# A Minibinder Against a SPOR Domain-Containing Protein

The target is a SPOR domain-containing protein, possibly represented here by a single domain.

Target sequence: MTKYILVLYMCSMLSNNCPSSHYPGYQFETHTSCVEYGYRLAYGTFKNLEEMEEFEQEYIENSKIVVKFECKEINVPKPIVPPAKPKTNA

Starting 88-residue minibinder: SYDYLFQILGGPISEEGKKRIVELNKEAIKVVKKHKKKTVEELDEEEVKREFQKLLEKYADEDVSIENAQTILQRNFFILLFLVKKKQ

The predicted pose of the binder on its target:
Amino acid sequence: MTKYILVLYMCSMLSNNCPSSHYPGYQFETHTSCVEYGYRLAYGTFKNLEEMEEFEQEYIENSKIVVKFECKEINVPKPIVPPAKPKTNA
Amino acid sequence: SYDYLFQILGGPISEEGKKRIVELNKEAIKVVKKHKKKTVEELDEEEVKREFQKLLEKYADEDVSIENAQTILQRNFFILLFLVKKKQ
Repeated sequence: MTKYILVLYMCSMLSNNCPSSHYPGYQFETHTSCVEYGYRLAYGTFKNLEEMEEFEQEYIENSKIVVKFECKEINVPKPIVPPAKPKTNA
Repeated sequence: SYDYLFQILGGPISEEGKKRIVELNKEAIKVVKKHKKKTVEELDEEEVKREFQKLLEKYADEDVSIENAQTILQRNFFILLFLVKKKQ
């Protein structure tokens, strides 16, 4: 069955490099739910940078810092449904 | 404002929970600052994880779920890795 995973990347578009990534570990049932959460997490991560001296606005602007994400489709094997067995403890 | 912290968290969050989450994030930032100047080779990721686990244990309670606390901590770890790895 089809599921989606979210992967975040923190990038500098000055260097065209994304040295770190983050996989929250959550699987989404739909692409839309993955994208919606991705926007919230990316925005929240970017805003969190304001709490850190290393990410002063001049650095962010000059390094062209951006948080990107992608929603990757994965195929999870469907559970094999065994033949129905009589229930003995109902 | 700190709305950016709350919008990715699950469930209703009490006003006391919101205050604790802000404090947790500030403490997590101190951990980032402690390790940010290390190279990839110098960074002991297990030490960082232990420091974050202590914060999780201190701040998770009836007002802050383990899941919500972990979300905050994992995001700060992600930022730390950027700071360390950008030096390569």

The site combines a target helix bearing Arg40, Thr45 and Asn48, strands bearing Met10 and His22, and loops bearing Pro19, Met52 and Phe55. The binder meets it with helices 1, 2 and 4. All structures and binding outcomes are computed, and none has been tested experimentally. Each candidate makes replacements in the binder and is compared with the baseline, the best design up to that point.

## 1. Ile29Pro + Ile79Val + Leu81Phe

The candidate carrying Ile29Pro + Ile79Val + Leu81Phe is predicted to bind far less well than the baseline. No reliable pose emerges, so its contacts are unknown. Proline may disrupt helix 2, where Ile29 rests against target Glu51 and Met52, while valine may underfill the space beside target Leu49 and Phe55. Leu81 only grazes target Ser20.

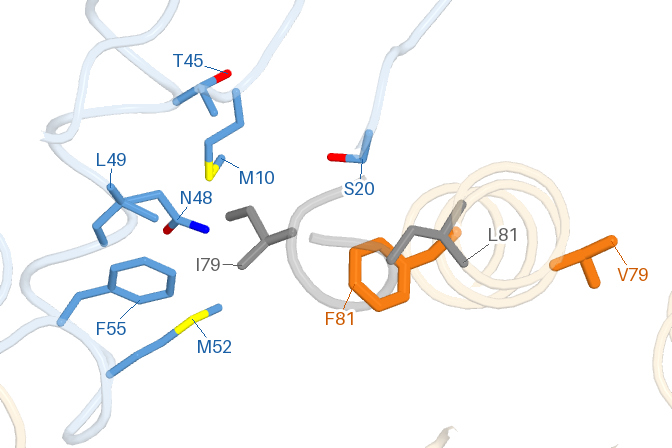
Ile79Val and Leu81Phe, overlaid on the earlier pose near target Ser20, Leu49 and Phe55, with old side chains gray, new ones orange and target residues blue. Here and below, any dashes link polar atoms that lie close in one sampled model; the text follows the consensus of the predictions, so the two can differ.

## 2. Ile29Arg + Lys86Ile

The prediction for Ile29Arg + Lys86Ile is improved binding. Arg29 keeps the packing against target Met52 and adds a hydrogen bond to the backbone of target Glu51, as suits a long chain with a polar tip. On helix 4, Ile86 settles against target Pro19, which lysine only brushes. Either could contribute, and both enter the baseline.

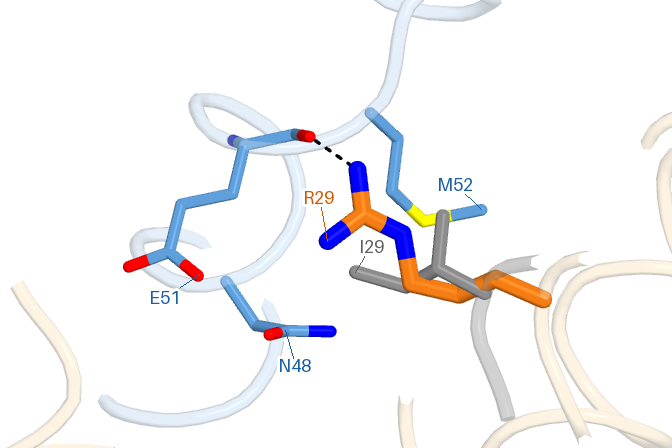
Ile29Arg beside target Asn48, Glu51 and Met52.

## 3. Gln7Tyr + Arg75Gln

Gln7Tyr + Arg75Gln makes the binder superior to the baseline in predicted binding. On helix 1, Tyr7 trades a hydrogen bond to the backbone of target Arg40 for packing along target Arg40, Tyr43 and Gly44. Arg75 merely leans on target Thr45, whereas Gln75 hydrogen-bonds to both it and target Asn48. A neutral amide plausibly fits these polar partners better. Both replacements are retained.

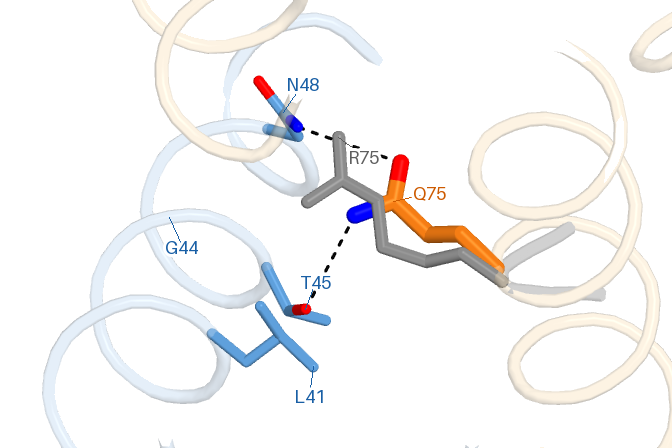
Arg75Gln beside target Thr45 and Asn48.

## 4. Tyr4Trp + Tyr7Gln + Gly10Lys

With Tyr4Trp + Tyr7Gln + Gly10Lys, the candidate is expected to outperform the baseline. Trp4 gives up tyrosine's hydrogen bonds but spreads its larger ring along the target helix from Tyr43 to Glu51. Gln7 recovers its bond to the backbone of target Arg40, and Lys10 reaches from a loop to target Tyr26, where glycine makes no steady contact. Broader coverage may explain the gain, and all three go forward.

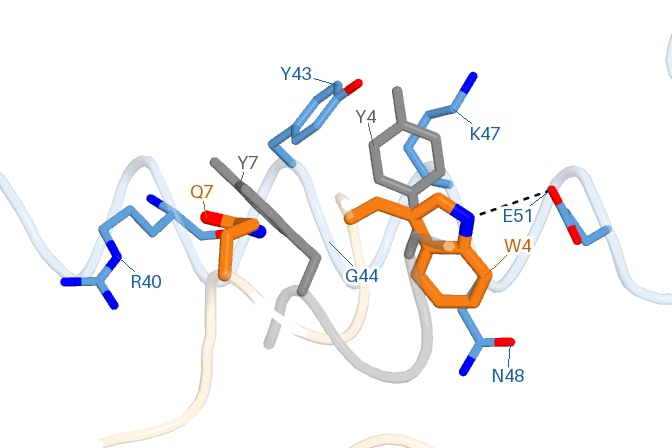
Tyr4Trp and Tyr7Gln along target Arg40, Tyr43, Lys47 and Glu51.

## 5. Phe78Gln + Phe82Ile

For Phe78Gln + Phe82Ile, the computed result is much poorer binding. Phe78 lies across the target strands, touching Leu8, Tyr9, Met10, Ser21 and His22. Glutamine bonds to the backbone of target Leu8 but covers less surface, and Ile82 loses target Ile65 while gaining Phe55. The new hydrogen bond apparently cannot repay the loss of aromatic packing.

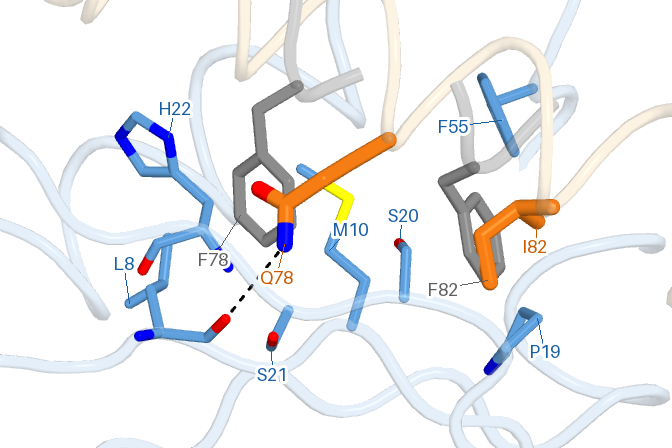
Phe78Gln and Phe82Ile near target Leu8, Met10, Pro19 and His22.

## 6. Lys36Ser + Leu81Met

Lys36Ser + Leu81Met lifts predicted binding above the baseline. Lys36 has no persistent partner by this stage, while the short serine hydrogen-bonds to target Glu54 and sits against it. Met81, like leucine, scarcely reaches target Ser20. The contacts point to serine, although it is not tested alone. Both join the baseline.

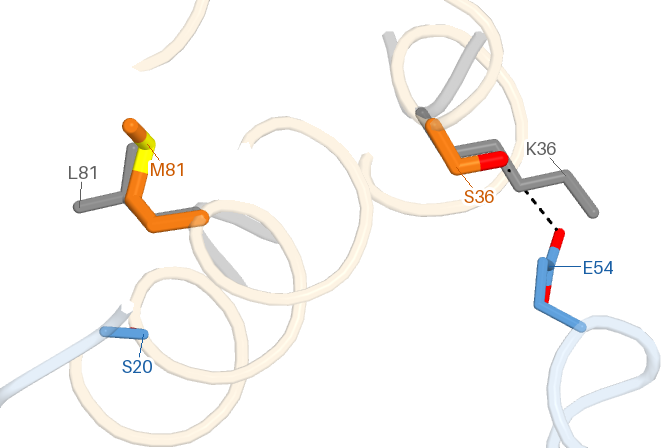
Lys36Ser and Leu81Met with target Glu54 and Ser20.

## 7. Trp4Leu + Ile8Arg + Leu83Gln

The binder bearing Trp4Leu + Ile8Arg + Leu83Gln falls far short of the baseline in modelled binding. Leu4 retains only target Tyr43 and Lys47 from tryptophan's footprint, and Gln83 keeps target Phe55 but loses Glu54. Arg8 preserves the contact with target Leu41, yet brings positive charge near target Arg40. Reduced packing and charge repulsion are both plausible causes.

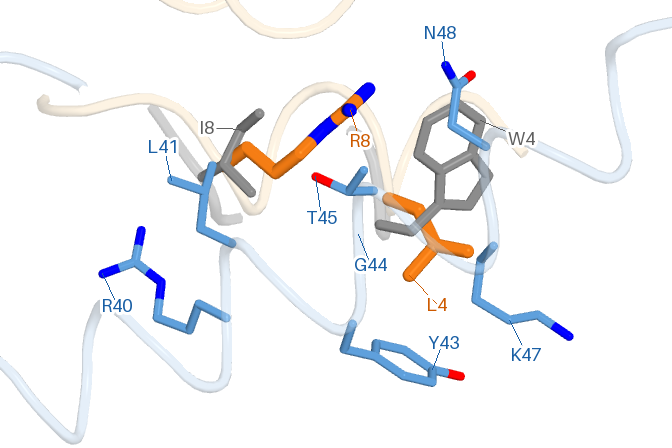
Ile8Arg and Trp4Leu near target Arg40, Leu41, Tyr43 and Lys47.

## 8. Ile8Ala + Ile79Val

Ile8Ala + Ile79Val brings a large drop in predicted binding. Ala8 still touches target Leu41, although neighboring Gln7 loses its hydrogen bonds to target Arg40. Ile79 nestles among target Met10, Thr45, Asn48, Leu49, Met52 and Phe55, of which valine keeps only Met52. Removing a single carbon here probably leaves a costly gap.

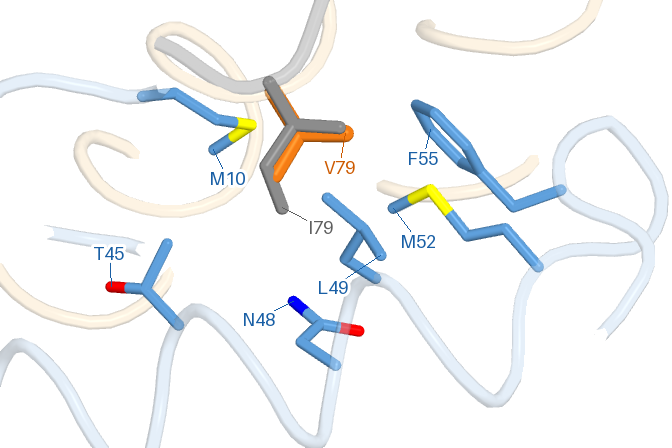
Ile79Val among target Met10, Leu49, Met52 and Phe55.

## 9. Ser36Tyr + Glu67Tyr

Ser36Tyr + Glu67Tyr leaves the binder inferior to the baseline in expected binding. Tyr36 abandons target Glu54 for Phe55 and Glu56, and the salt bridge from binder Lys33 to target Glu53 disappears. Tyr67 hardly meets target Tyr26, against which glutamate packs. The added bulk seems to displace useful polar contacts.

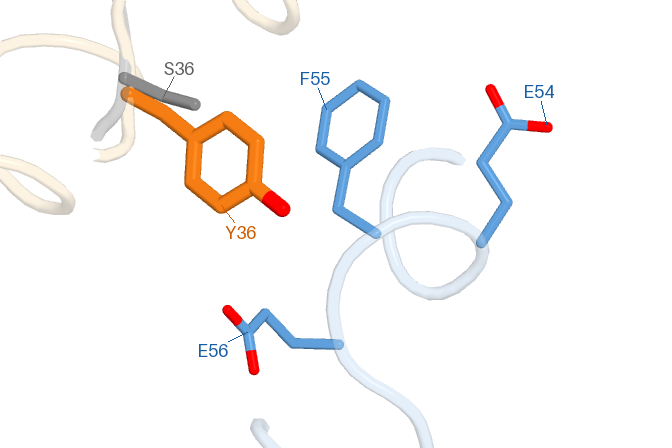
Ser36Tyr beside target Glu54, Phe55 and Glu56.

## 10. Gln7Arg + Glu67Phe

The candidate with Gln7Arg + Glu67Phe roughly matches the baseline in predicted binding and is not adopted. Arg7 loses glutamine's hydrogen bonds to target Arg40, while Phe67 maintains the packing on target Tyr26. Those bonds may be dispensable, or phenylalanine may compensate for them.

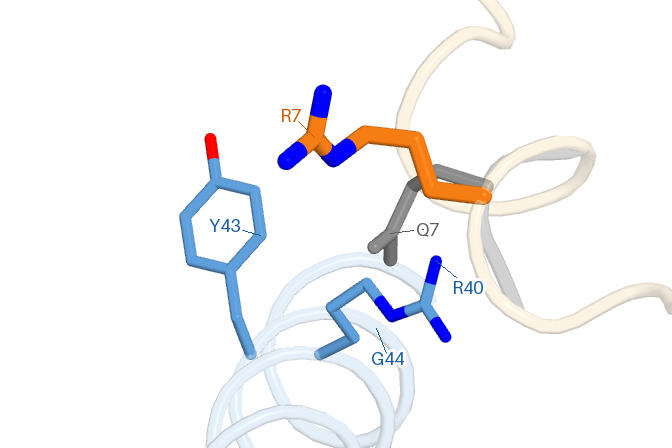
Gln7Arg near target Arg40, Tyr43 and Gly44.

## 11. Ile79Tyr + Leu83Ile

The forecast for Ile79Tyr + Leu83Ile is much weaker binding. Tyr79 gains a hydrogen bond to the backbone of target Thr45 but loses target Asn48 and Phe55. Binder Asn25 and Gln75 also lose their bonds to Asn48. Since Ile83 keeps leucine's partners, the likelier cause is a ring too large for position 79.

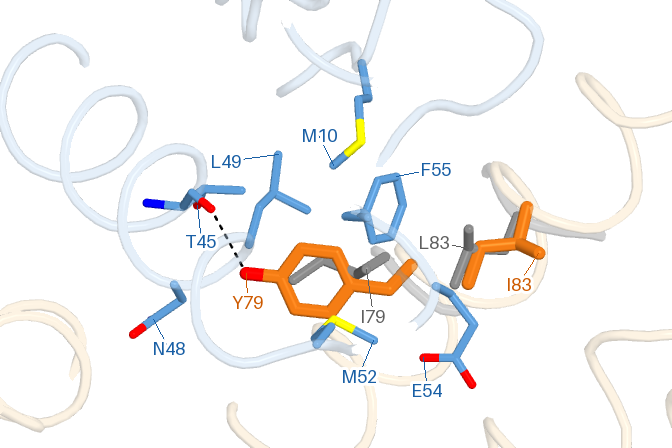
Ile79Tyr and Leu83Ile near target Thr45, Asn48, Glu54 and Phe55.

## 12. Trp4Phe + Ile86Lys

Trp4Phe + Ile86Lys puts modelled binding about on par with the baseline, which stays unchanged. Phe4 releases target Tyr43 and Gly44 but still covers Lys47, Asn48 and Glu51. Lys86 shifts from target Pro19 to Tyr59. A smaller aromatic ring appears adequate at position 4, and isoleucine seems inessential at 86.

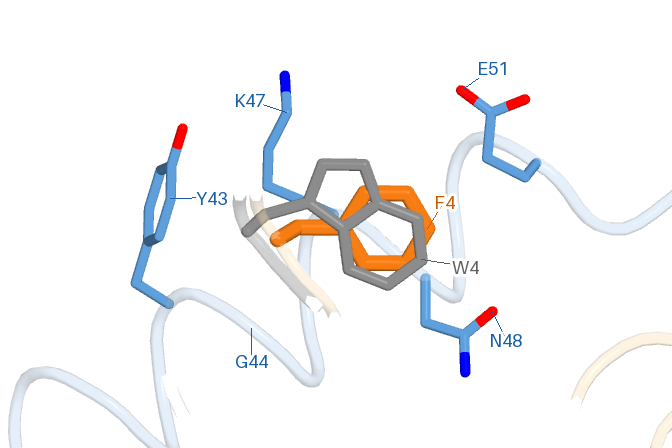
Trp4Phe along target Tyr43, Lys47, Asn48 and Glu51.

## 13. Phe78Glu + Phe82Leu

Carrying Phe78Glu + Phe82Leu, the binder is predicted to underperform the baseline by a wide margin. Glu78 only skims the strands that phenylalanine covers. Leu82 keeps target Met10 and finds Leu49, but loses Cys11, Pro19, Phe55 and Ile65. A carboxylate is costly to bury, and probably compounds the lost packing.

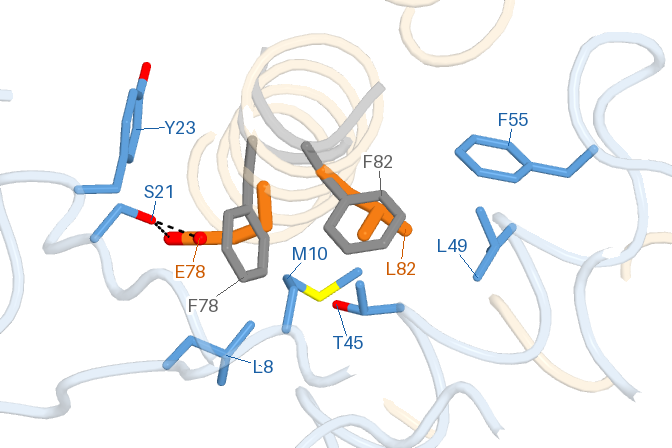
Phe78Glu and Phe82Leu near target Leu8, Met10, Leu49 and Phe55.

## 14. Phe78Lys + Ile86Tyr

Phe78Lys + Ile86Tyr yields sharply poorer computed binding. Lys78 hydrogen-bonds to target Ser21 and the backbone of Leu8, but surrenders most of the ring's packing. Tyr86 leaves target Pro19 and bonds to Ser12 and Ser15. Again, new polar contacts seem a poor exchange for covering the strands.

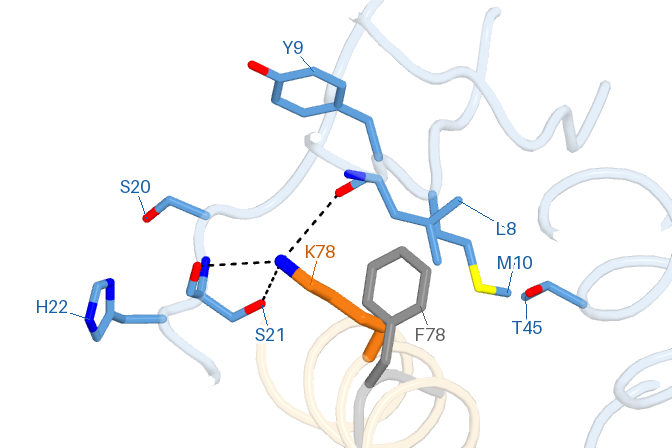
Phe78Lys near target Leu8, Met10, Ser21 and His22.

## 15. Lys10Glu + Phe78Leu

Lys10Glu + Phe78Leu is expected to make binding far inferior to the baseline's. Glu10 leaves target Tyr26 for a salt bridge with Arg40, which binder Gln7 releases. Leu78 remains hydrophobic but misses target Leu8 and Tyr9. Nonpolar character alone may be insufficient there, although the loop replacement could share the blame.

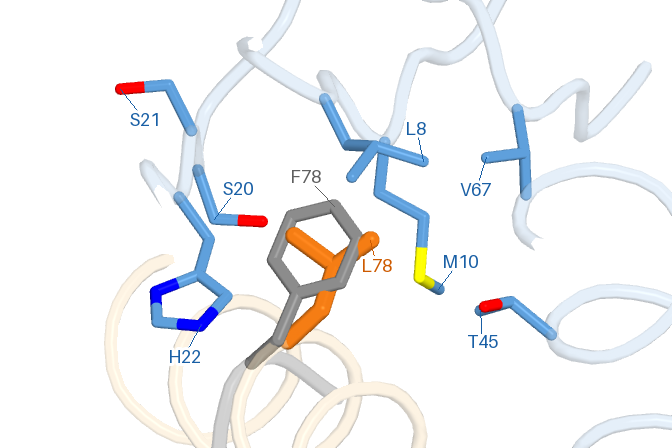
Phe78Leu near target Leu8, Met10, Ser20 and His22.

## 16. Phe78Trp + Lys85Tyr + Ile86Asp

The Phe78Trp + Lys85Tyr + Ile86Asp candidate trails the baseline in predicted binding. Trp78 keeps phenylalanine's partners, reaches target Val67 and hydrogen-bonds to Ser20. Tyr85 largely loses lysine's contact with target Pro19, while Asp86 retains Pro19 and bonds to Tyr59. The contacts do not clearly explain the decline, though it is milder than with nonaromatic residues at 78.

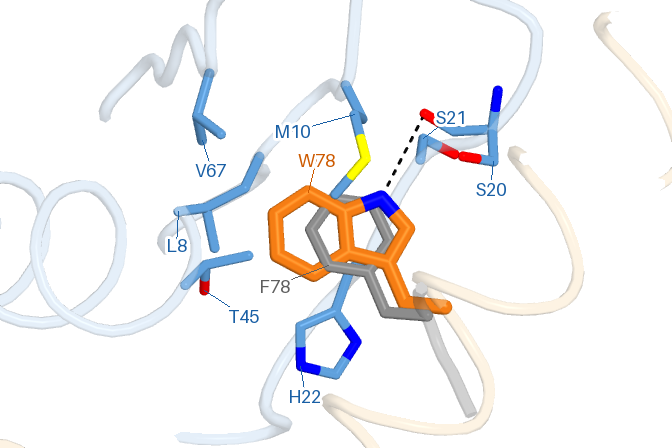
Phe78Trp near target Met10, Ser20, His22 and Val67.

## 17. Lys10Tyr + Asn76Met

With Lys10Tyr + Asn76Met, the modelled outcome is a steep loss of binding. Tyr10 finds no stable partner in place of target Tyr26, and Met76 touches target Asn48 without asparagine's hydrogen bond. The pose shifts, and binder Trp4 loses target Tyr43, Gly44 and Lys47. The original residues may help hold the helices in register.

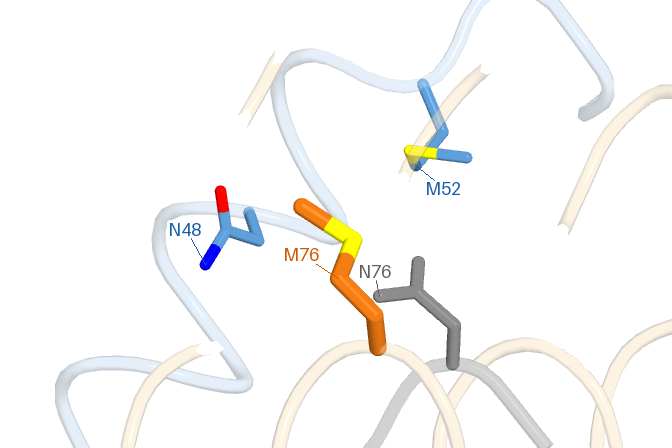
Asn76Met beside target Asn48 and Met52.

## 18. Lys10Ala + Phe82Leu

Lys10Ala + Phe82Leu drops the binder far below the baseline in predicted binding. Ala10 loses target Tyr26, as do binder Glu67 and Thr71. Leu82 keeps target Met10 and Phe55 but no longer reaches Cys11, Pro19 or Ile65. Both shorter side chains plausibly weaken the interface.

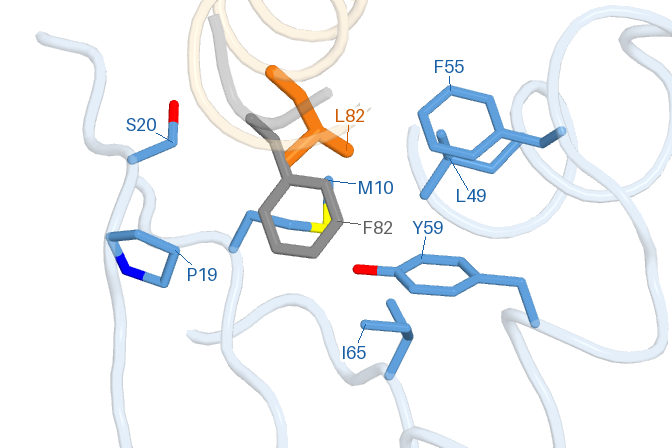
Phe82Leu near target Met10, Pro19, Phe55 and Ile65.

## The resulting design

Candidate 6 is the best overall, with a confidently modelled interface and far better predicted binding than the start. It carries Tyr4Trp + Gly10Lys + Ile29Arg + Lys36Ser + Arg75Gln + Leu81Met + Lys86Ile.

Final sequence: SYDWLFQILKGPISEEGKKRIVELNKEARKVVKKHSKKTVEELDEEEVKREFQKLLEKYADEDVSIENAQTILQQNFFILMFLVKIKQ

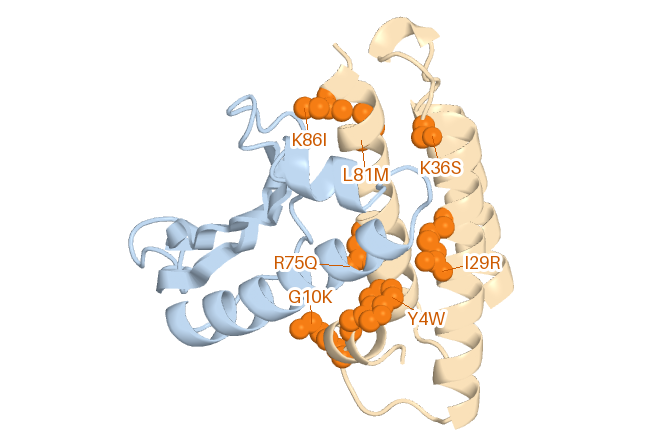
The final complex, with the target pale blue, the binder pale orange and side chains that differ from the start as orange spheres.

## What the target favors

Because replacements come in groups, individual preferences remain inferences. The predictions favor a closely fitted hydrophobic core on binder helix 4: Phe78 across the target strands, Ile79 beside target Leu49 and Met52, and Phe82 between target Met10, Pro19 and Phe55.

Around that core, they favor an aromatic residue at binder position 4 and the amides of Asn25, Gln75 and Asn76 around target Asn48. Binder Lys10 supplies reach toward target Tyr26, Arg29 pairs with target Glu51, and the small, polar Ser36 meets target Glu54. Positions 7, 81 and 86 appear more permissive.

The predictions disfavor polar or smaller residues at 78, smaller ones at 82, shrinking or enlarging 79, bulk at 36 and probably proline within helix 2. On this surface, an extra hydrogen bond does not appear to make up for lost core packing.